The target is the head-tail connector protein from Alphaproteobacteria, possibly a single domain of it.

Target sequence: MMQVSVITPPEPIVTWEQARAHLRLDDGDEQQAYVEDLVAVATAWLDGPGGWLGRALGEQTLEAVFPVCGEPAARGYPFPPFLSVVSDVPAVDGATTTVRWRAGYEAGKVPAPVRHAILLMVSHLFNNRDAVTTTAAQPAQLPLGVEALLSPYRVWSV

Starting binder, 68 residues: VSALYYLNRMLQSFLEAYTPLYRYYRRRASDGGDDDDDDRRIAADLRRFLSGLIREVNALNDEIIEAQ

Backbone model:
């Protein structure tokens, strides 16, 4: 089991404009800060290490320790999609190396079902505000339509 | 509604139920308890089984995504 750390946080993947259009709110609506918090919550349920999908969604920098054996280009980086290596610093023992890499979807490349699922979760939380105030890191259960949209994008590992 | 979609949903539900069980036995085996040989064998069997399911799920996911 590889331990993966987030070094730079993910770029946003759902904008206020997209969220307000989905919720049918005007530009400049007084609830903007609240809706942006809901977007952050819903996105965090899915994105990156600890997220439901097992993917990096917003562009972010991840770090893990890898064994030195094996070709760097053939190294399996968790949390696809892989973008590029940032650094590769071998340990003094020569057995391992600490690698930082960019992961996530480039701007405009987030799959539409993923973006729509985030918007559905935001709408659900917006219309059911009691659930927002009692939720820790993740909701007790994803809405049924959301899981159906997301299942083909889920990455499993053991 | 595609049969592949339903099969994919079923297999992923199974992965959700059984990956915690694998992690439990793997952790028990690494802790060096009284039955660590049995725990190691159970963890190895679960890993083999789950890895096979993951390969099938990945293939089905690719097919579903391509059909979209």
């Amino acid at each position: 089991m590889m331990q993966v750390s987030v070094i730079t946080p993910p770029e946003p993947i759902v904008t206020w404009e997209q969220a307000r259009a989905h919720l049918r709110l005007d530009d400049g609506d007084e609830q903007q800060a609240y809706v942006e918090d809901l977007v952050a919550v819903a996105t965090a349920w899915l994105d990156g290490p600890g997220g439901w999908l097992g993917r990096a969604l917003g562009e972010q920098t991840l770090e893990a320790v890898f064994p030195v054996c094996g070709e760097p280009a053939a190294r399996g980086y968790p949390f696809p999609p892989f973008l590029s290596v940032v650094s590769d610093v071998p340990a003094v023992d020569g057995a391992t190396t600490t690698v930082r890499w960019r992961a996530g979807y480039e701007a405009g490349k987030v799959p539409a079902p993923v973006r729509h699922a985030i918007l559905l979760m935001v709408s659900h939380l917006f219309n059911n505000r009691d659930a927002v105030t009692t939720t820790a890191a993740q909701p007790a259960q994803l809405p049924l339509g959301v899981e159906a949209l997301l299942s083909p994008y889920r990455v499993w590992s053991v | 509604v595609s049969a592949l979609y339903y099969l994919n949903r079923m297999l992923q539900s199974f992965l959700e139920a059984y990956t915690p069980l694998y992690r439990y036995y793997r952790r028990r085996a690494s802790d060096g308890g009284d039955d660590d040989d049995d725990d190691r064998r159970i963890a190895a069997d679960l890993r083999r089984f789950l890895s096979g399911l993951i390969r099938e799920v990945n293939a089905l996911n690719d097919e579903i995504i391509e059909a979209q």

Every structure and every outcome described here was computed by a model, and none was measured in a laboratory.

Round 1 made one edit to the starting design, Ile65Trp, near the end of the binder's second helix. The edited binder was less likely to bind, by the model, so the starting design stayed the best design so far. Ile65 had rested against the target's Pro152 and Tyr153. The larger, aromatic Trp65 kept Tyr153 but lost Pro152, and reached Arg55, Tyr105, Pro111 and Val114 of the target, with a hydrogen bond to Tyr105. Elsewhere, the binder's Tyr5 lost its hydrogen bond to the backbone of the target's Ala148. The bulk of tryptophan may have won new contacts at the expense of the original fit, which would explain why a longer contact list did not help.

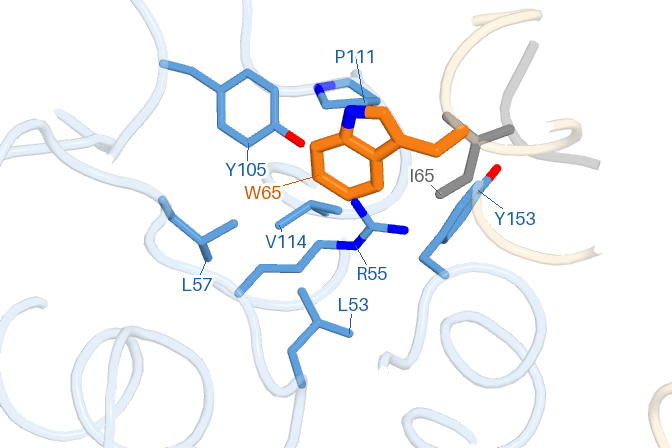
Ile65Trp on the binder, with the old side chain in gray, the new one in orange and target residues including Arg55, Tyr105, Pro111 and Tyr153 in blue. These views use one predicted model apiece and draw its polar contacts as dashes; the description keeps to bonds found in a majority of the models.

Round 2 brought two edits to the starting design, Gln12Arg in helix 1 and Asn61Ser in helix 2. Together they gave a large predicted loss, and neither was kept. Gln12 had sat against the target's Ser151 and Trp156, with hydrogen bonds to the backbone of Ser151 and to Trp156. Asn61 had touched Pro152 and hydrogen-bonded to the backbone of Arg154. The model found no reliable placement for the edited binder, so its contacts cannot be read. One plausible reason is that arginine added a positive charge close to the target's own Arg154, while serine is shorter than asparagine and lacks its amide. The pairing hides how much each edit mattered.

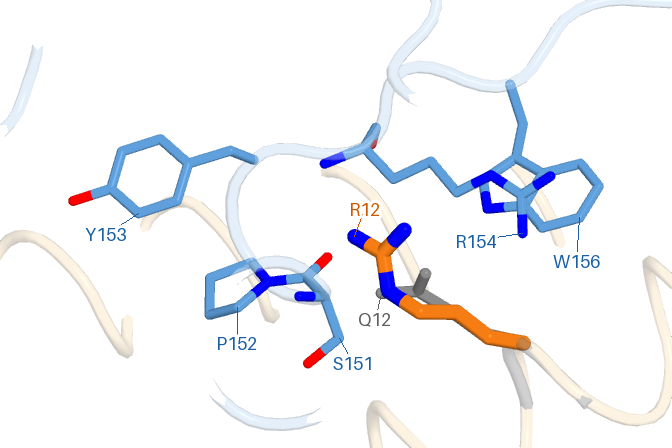
Gln12Arg on the binder, laid onto the earlier design's pose, near the target's Ser151, Arg154 and Trp156.

Round 3 tried Arg47Lys in helix 2, again on the starting design. The result was essentially level with the best design so far, by the model, and the edit was not carried forward. Arg47 only grazed Val158, the last residue of the target chain shown, and Lys47 did the same. Both side chains are long and positively charged, and with so little contact at stake, a neutral prediction is unsurprising.

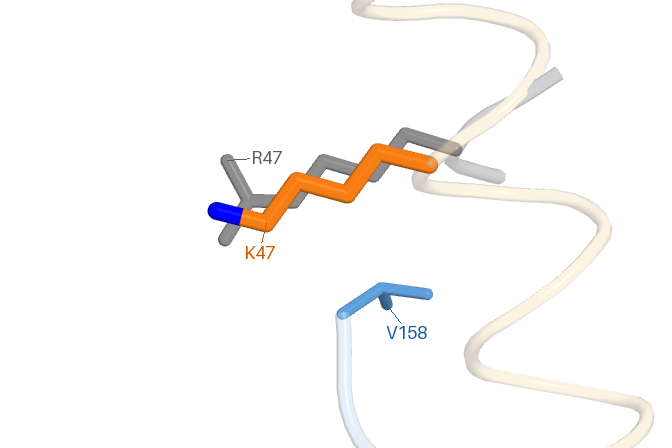
Arg47Lys on the binder, near the target's Val158.

Round 4 combined Asn8Met and Arg23Glu, both in helix 1 of the starting design. The pair was a better predicted binder and became the best design so far. Asn8 had only skimmed the target's Ser151, whereas Met8 lay firmly against Ser151 and Pro152. Arg23 had brushed Ser157, and Glu23 made no lasting contact with the target. The neighboring Arg9 also gained a hydrogen bond to Ser151. Methionine's nonpolar side chain suits a surface that includes a proline, so the new contact at position 8 may account for much of the gain, but the two edits were never tested apart.

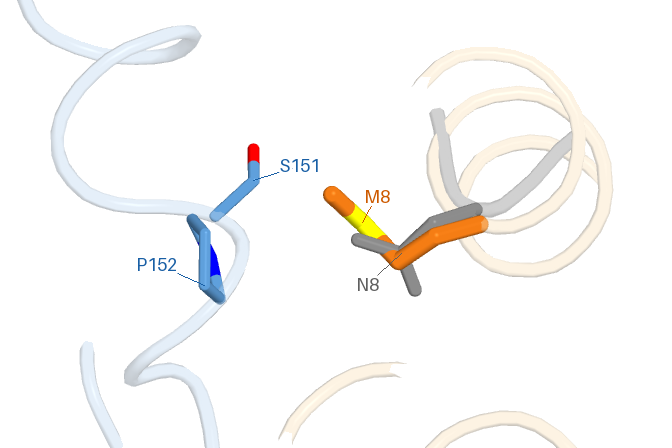
Asn8Met on the binder, near the target's Ser151 and Pro152.

Round 5 started from that improved design and changed Met8Arg and Glu16Asp, both in helix 1. The edited binder was far less likely to bind, by the model, so Met8 and Glu16 stayed. Met8 had been lying against Ser151 and Pro152. Glu16 had formed a salt bridge with the target's Arg154 and touched Trp156. No dependable pose emerged for the variant. Arginine puts a charge where a nonpolar side chain had been, and aspartate keeps the negative charge of glutamate on a shorter side chain, which may not reach as well. Either change, or both, could lie behind the loss.

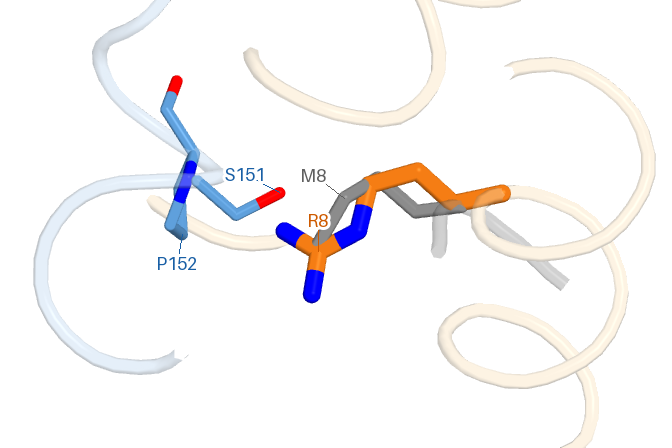
Met8Arg on the binder, near the target's Ser151 and Pro152.

Round 6 made a single edit to the best design so far, Asn61Ile in helix 2. It was expected to be a much weaker binder and was dropped. Asn61 had hydrogen-bonded to the backbone of both Pro152 and Arg154 while also resting on Pro152. Isoleucine can touch a proline but its side chain cannot form hydrogen bonds, so those two links would have to go. The model could not settle on a pose, which fits a real need for a polar side chain here. Because this edit stood alone, the predicted loss belongs to position 61.

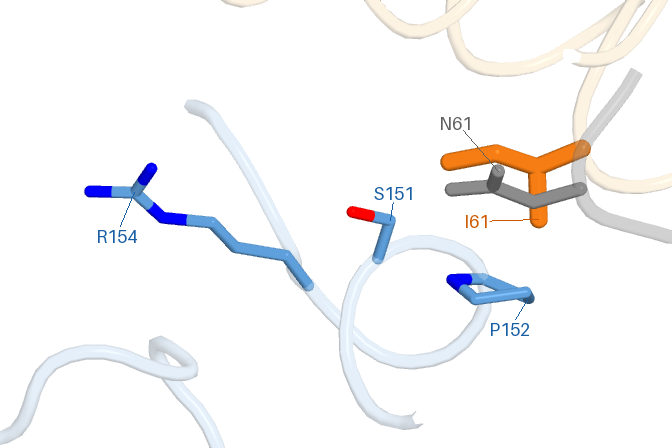
Asn61Ile on the binder, near the target's Ser151, Pro152 and Arg154.

Round 7 paired Gln12Leu in helix 1 with Arg47Tyr in helix 2. The outcome was a large predicted loss, and the best design so far was unchanged. Gln12 was still bonded to the backbone of Ser151 and to Trp156, and Arg47 now rested on Val158. The variant's contacts are unknown, since it had no trustworthy pose. Leucine is close to glutamine in size but cannot hydrogen-bond through its side chain, so lost polar contacts at position 12 are a likely factor. The swap of a charged side chain for an aromatic one at position 47 may have contributed.

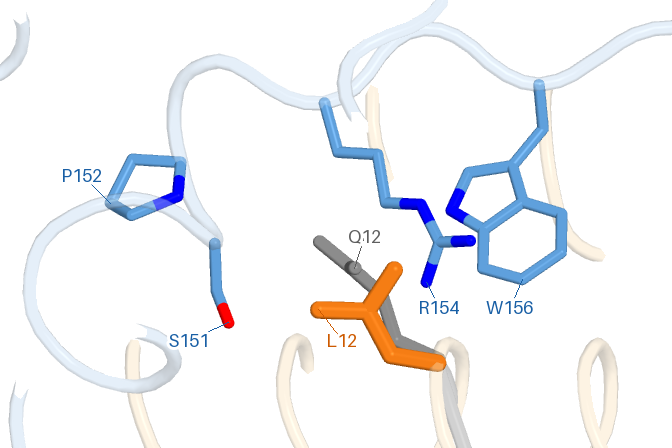
Gln12Leu on the binder, laid onto the earlier design's pose, near the target's Ser151 and Trp156.

Round 8 tested Tyr5Leu in helix 1 together with Leu50Tyr in helix 2. By the model, this pair too was far less likely to bind, and both original residues were retained. Tyr5 had hydrogen-bonded to the backbone of the target's Ala148 and touched Pro152, while Leu50 had sat against Val158. With leucine at position 5, the side-chain hydrogen bond is impossible. At position 50, tyrosine is bulkier and more polar than the leucine that had met a small nonpolar valine. Those differences offer a reasonable explanation, though the model gave no clear pose and the two effects cannot be separated.

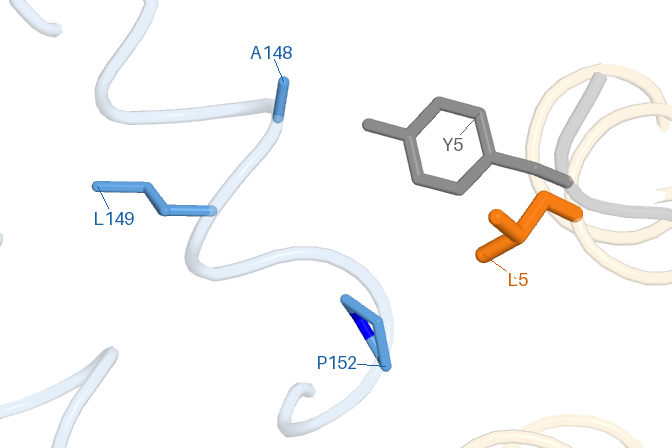
Tyr5Leu on the binder, near the target's Ala148, Leu149 and Pro152.

Round 9 altered two nonpolar residues of the best design so far, Leu15Ile in helix 1 and Ile54Thr in helix 2. The prediction fell sharply, and neither edit was accepted. Leu15 had rested on Trp156, and Ile54 had touched Trp156, Ser157 and Val158. Threonine is about as branched as isoleucine but smaller and more polar, so it probably suits this nonpolar patch less well. Isoleucine at position 15 keeps the nonpolar character of leucine but changes its shape. No firm pose was available to show which change did the damage.

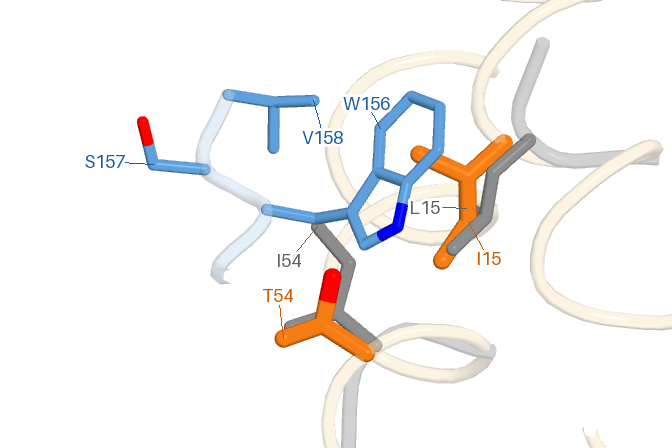
Leu15Ile and Ile54Thr on the binder, laid onto the earlier design's pose, near the target's Trp156, Ser157 and Val158.

Round 10 introduced Tyr22Trp in helix 1 and Ile64Lys in helix 2. The result was a poorer predicted binder, a plain loss but not among the largest, and the best design so far stood. Trp22 still met the target's Val158, as Tyr22 had. Ile64 had rested on Pro152, but Lys64 hardly reached it. Asn58 and Asn61 gained contacts with the target, yet Met8 lost its hold on Ser151 and Pro152, and Arg9 lost its hydrogen bond to Ser151. A charged lysine in place of a nonpolar side chain beside proline is the likelier source of trouble, though that remains an inference from a paired test.

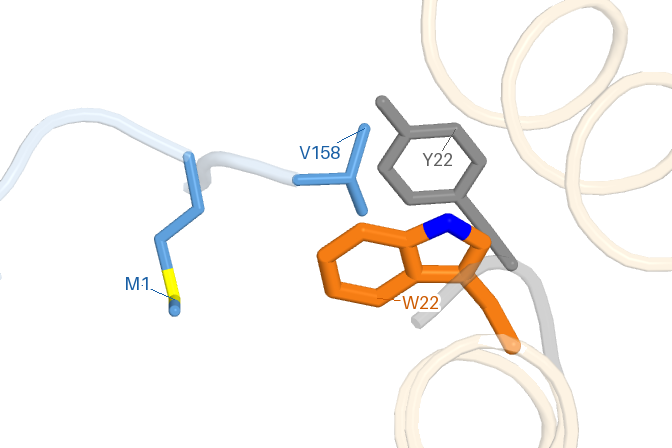
Tyr22Trp on the binder, near the target's Met1 and Val158.

Round 11 returned to position 65 with Ile65Val on the best design so far. The model saw no real difference, and isoleucine was kept. Val65 rested on the same two target residues, Pro152 and Tyr153, as Ile65 had. Valine is slightly smaller but equally nonpolar and branched, which probably explains why the swap was tolerated.

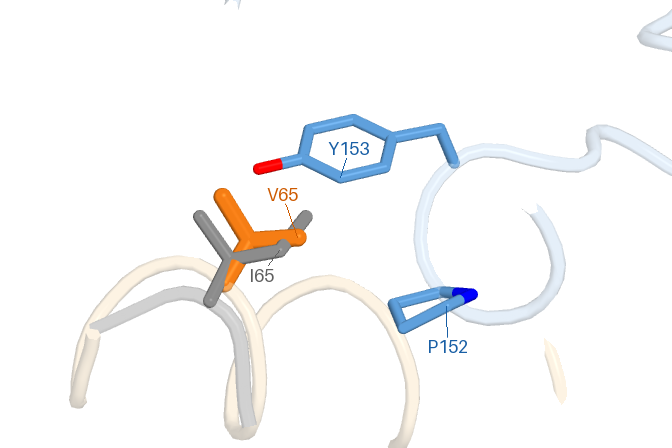
Ile65Val on the binder, near the target's Pro152 and Tyr153.

Round 12 combined Glu16Leu in helix 1 with Asn61Asp in helix 2. This variant was expected to be a much weaker binder, so the best design so far kept Glu16 and Asn61. Glu16 had paired with the positive charge of the target's Arg154 and touched Trp156, and leucine has no charge with which to do the same. Asn61 had hydrogen-bonded to the backbone of Pro152 and Arg154, and aspartate replaces its neutral amide with a negative charge. The loss of the salt bridge is a sensible suspect, but there was no reliable pose, and the edits were not tried together with any control that would separate them.

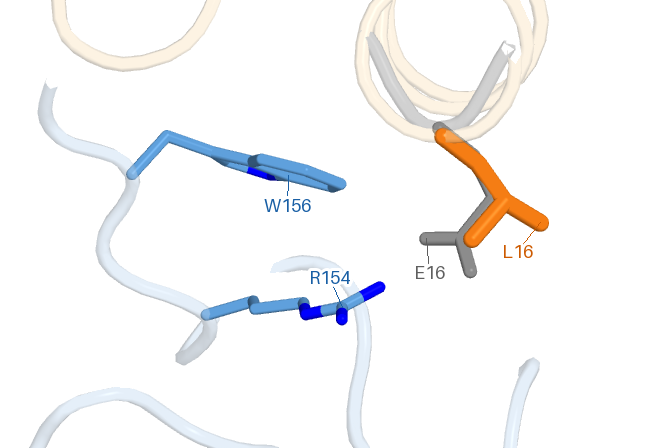
Glu16Leu on the binder, laid onto the earlier design's pose, near the target's Arg154 and Trp156.

Round 13 put methionine at two positions, with Leu15Met in helix 1 and Ile54Met in helix 2. Again there was a large predicted loss, and the edits were discarded. Leu15 had met Trp156, and Ile54 had met Trp156, Ser157 and Val158. Methionine is nonpolar like the residues it replaced, so polarity is an unlikely explanation. Its longer, more flexible side chain may simply fit this patch less well. Without a dependable placement, that remains a guess.

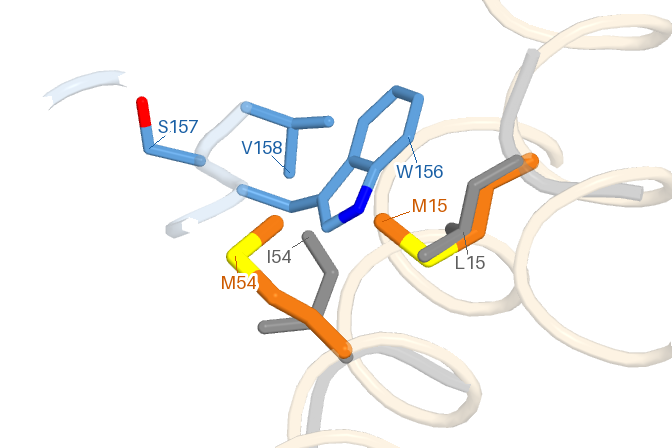
Leu15Met and Ile54Met on the binder, laid onto the earlier design's pose, near the target's Trp156, Ser157 and Val158.

Round 14 tried Arg26Tyr in helix 1 alongside Ile65Trp in helix 2. The pair was far less likely to bind, by the model, and the best design so far was left alone. Arg26 had only a faint contact with the target's Met1, while Ile65 sat on Pro152 and Tyr153. Tryptophan's size may again have been a poor match at position 65, as in round 1, where it was tested alone. The drop here was larger, but with no settled pose it is unclear whether Tyr26 added to it.

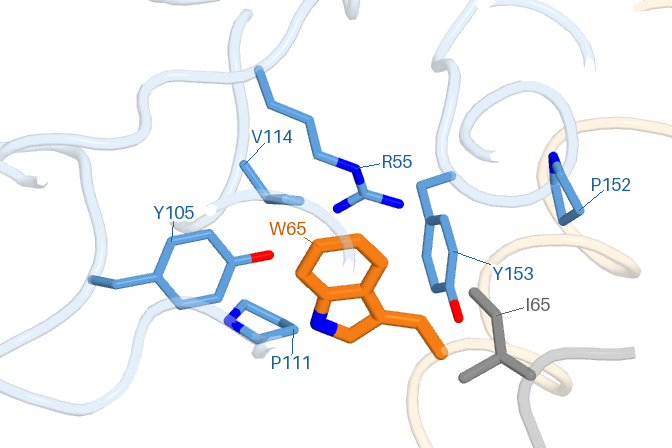
Ile65Trp on the binder, near the target's Arg55, Tyr105, Pro152 and Tyr153.

Round 15 changed Met8His in helix 1 and Ile64Gly in helix 2. The model predicted a large loss, and both original side chains remained. Met8 had touched Ser151 and Pro152, and Ile64 had touched Pro152. Histidine is more polar than methionine, and glycine has no side chain to offer at all. Less nonpolar cover over Pro152 is therefore a likely cause. Glycine also tends to loosen helices, but nothing in this test separates these possibilities.

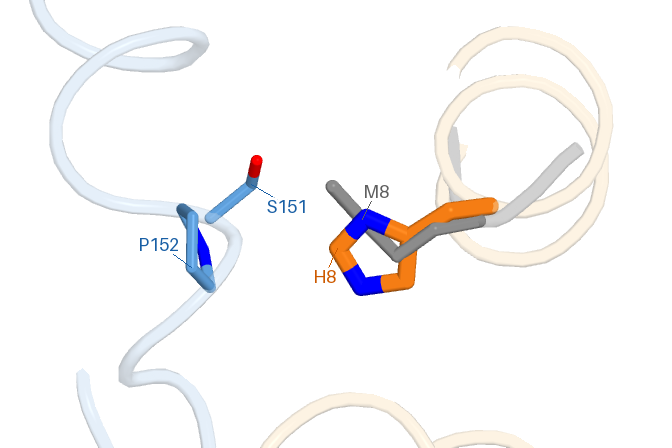
Met8His on the binder, near the target's Ser151 and Pro152.

Round 16 made one edit to the best design so far, Thr19Ile in helix 1. It was a better predicted binder, and was carried forward as the new best design so far. Thr19 had scarcely touched the target's Trp156, whereas Ile19 rested firmly on both Trp156 and Val158. Asn58 also gained a hydrogen bond to the backbone of Trp156. There were costs: Asn61 lost its hydrogen bond to the backbone of Pro152, and Glu16 came close to the target's Glu147, which has the same charge. The extra nonpolar contact probably outweighed them. Since the edit was alone, the predicted gain can be assigned to it.

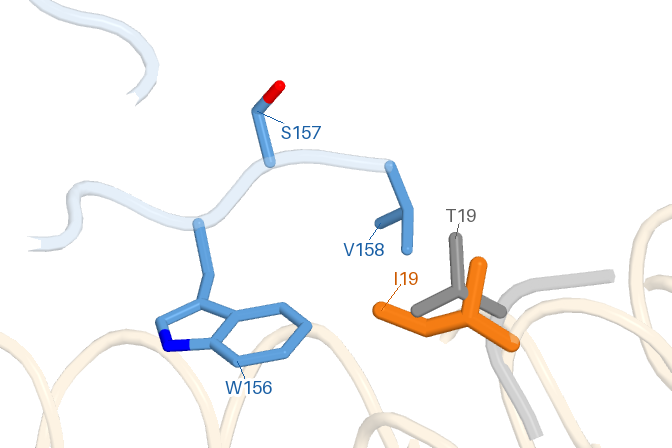
Thr19Ile on the binder, near the target's Trp156, Ser157 and Val158.

Round 17 repeated Ile65Val, this time on the design carrying Ile19. Once more the prediction was about the same, and Ile65 was retained. Val65 kept the contacts with Pro152 and Tyr153. Asn58 picked up contacts with Val155 and Trp156, but these brought no clear predicted benefit. The two nonpolar side chains seem interchangeable here, in both versions of the binder.

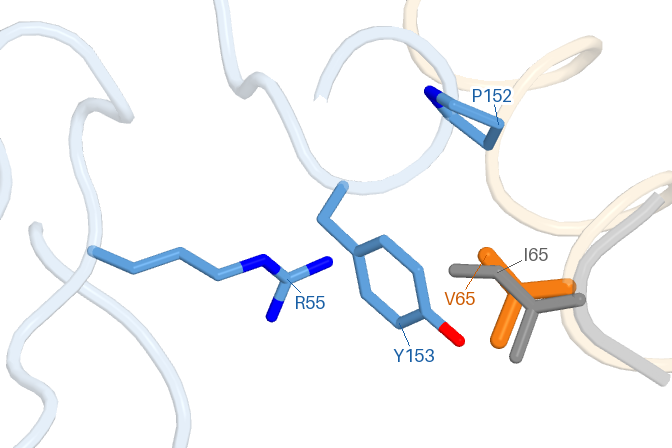
Ile65Val on the binder with Ile19 in place, near the target's Arg55, Pro152 and Tyr153.

Round 18 paired Ser13Pro in helix 1 with Asp62Ala in helix 2. The edited binder was more likely to bind, by the model, and became the best design so far. Neither edit made a steady contact: position 13 had none before or after, and Asp62 had only brushed the target's Arg55, a touch that Ala62 gave up. The visible changes were in neighbors. Arg9 formed a salt bridge with Glu147 and rested on Ser151, while Gln12 exchanged its contacts with Ser151 for a hydrogen bond to Glu147. These new polar links may help, but the contacts do not show how the edits led to them, or which edit mattered. Proline often disturbs a helix, so this result is no general license to place it in one.

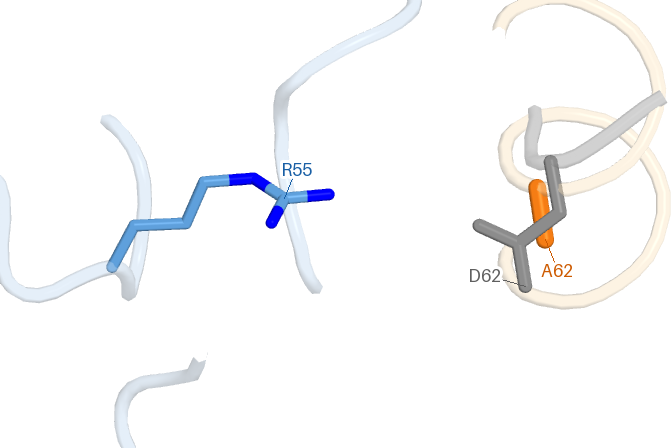
Asp62Ala on the binder, near the target's Arg55.

Round 19 tested Met8Asn in helix 1 and Ile54Val in helix 2 on that design. The result was a poorer predicted binder, and the edits were not kept. Met8 had rested on Ser151 and Pro152, while Asn8 offered only a hydrogen bond to Ser151. Val54 still touched Trp156 but lost Ser157 and Val158. Gln12 regained hydrogen bonds to Ser151 and Trp156, but Arg9 lost its salt bridge with Glu147 and its contacts with Ser151. Reduced nonpolar contact at both edited positions is the simplest explanation, with the share of each unknown.

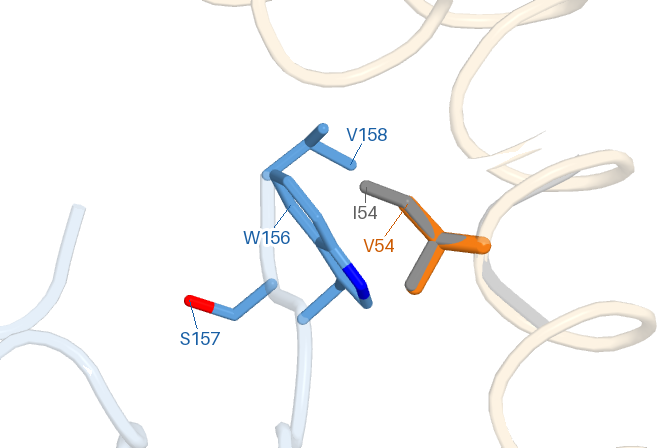
Ile54Val on the binder, near the target's Trp156, Ser157 and Val158.

The best design overall was therefore the one from round 18, which carries Asn8Met, Ser13Pro, Thr19Ile, Arg23Glu and Asp62Ala. It was a far better predicted binder than the starting design.

Final binder: VSALYYLMRMLQPFLEAYIPLYEYYRRRASDGGDDDDDDRRIAADLRRFLSGLIREVNALNAEIIEAQ

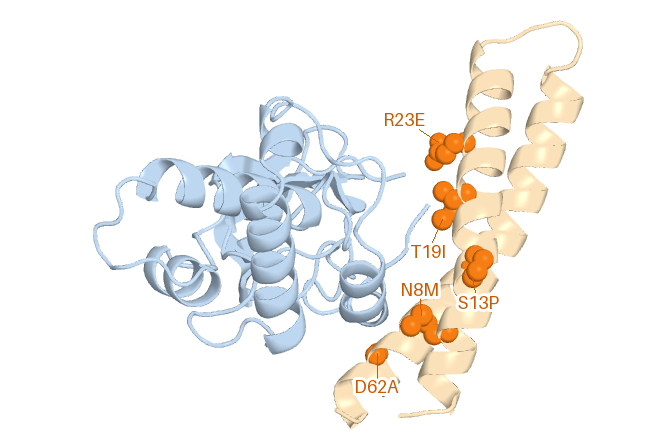
The whole final complex, with the target in pale blue, the binder in pale orange and the side chains that differ from the start as orange spheres.

What the predictions favor is a two-helix binder that grips the target's final helix and the tail after it, roughly Glu147 to Val158. Around the target's Trp156 and Val158, they favor nonpolar side chains: isoleucine at binder position 19, which has the clearest support, with Leu15, Leu50 and Ile54 kept as they are. Every change tried at those last three lowered the prediction, though always alongside another edit. Tyr22 also touches Val158, and tryptophan there kept that contact in a pair that scored lower.

Near the target's Pro152, the predictions favor methionine at position 8 and isoleucine at position 64. Arginine, histidine and asparagine at position 8, and lysine and glycine at position 64, all came with losses, again in pairs. Position 65 takes isoleucine or valine equally well, while tryptophan alone was worse.

Polar side chains matter where they meet partners. Asn61 is the best supported, since isoleucine alone caused a large predicted loss. Tyr5 and Gln12 appear to need their hydrogen bonds, and Glu16 its salt bridge with Arg154, but those edits were all paired. Arg9, never edited, gained a salt bridge with Glu147 in the final design. At the edge, position 47 tolerates lysine in place of arginine. The main things to avoid are charged or polar side chains against the nonpolar patches, nonpolar ones where hydrogen bonds are made, and the assumption that a bigger side chain with more contacts must give a stronger predicted binder.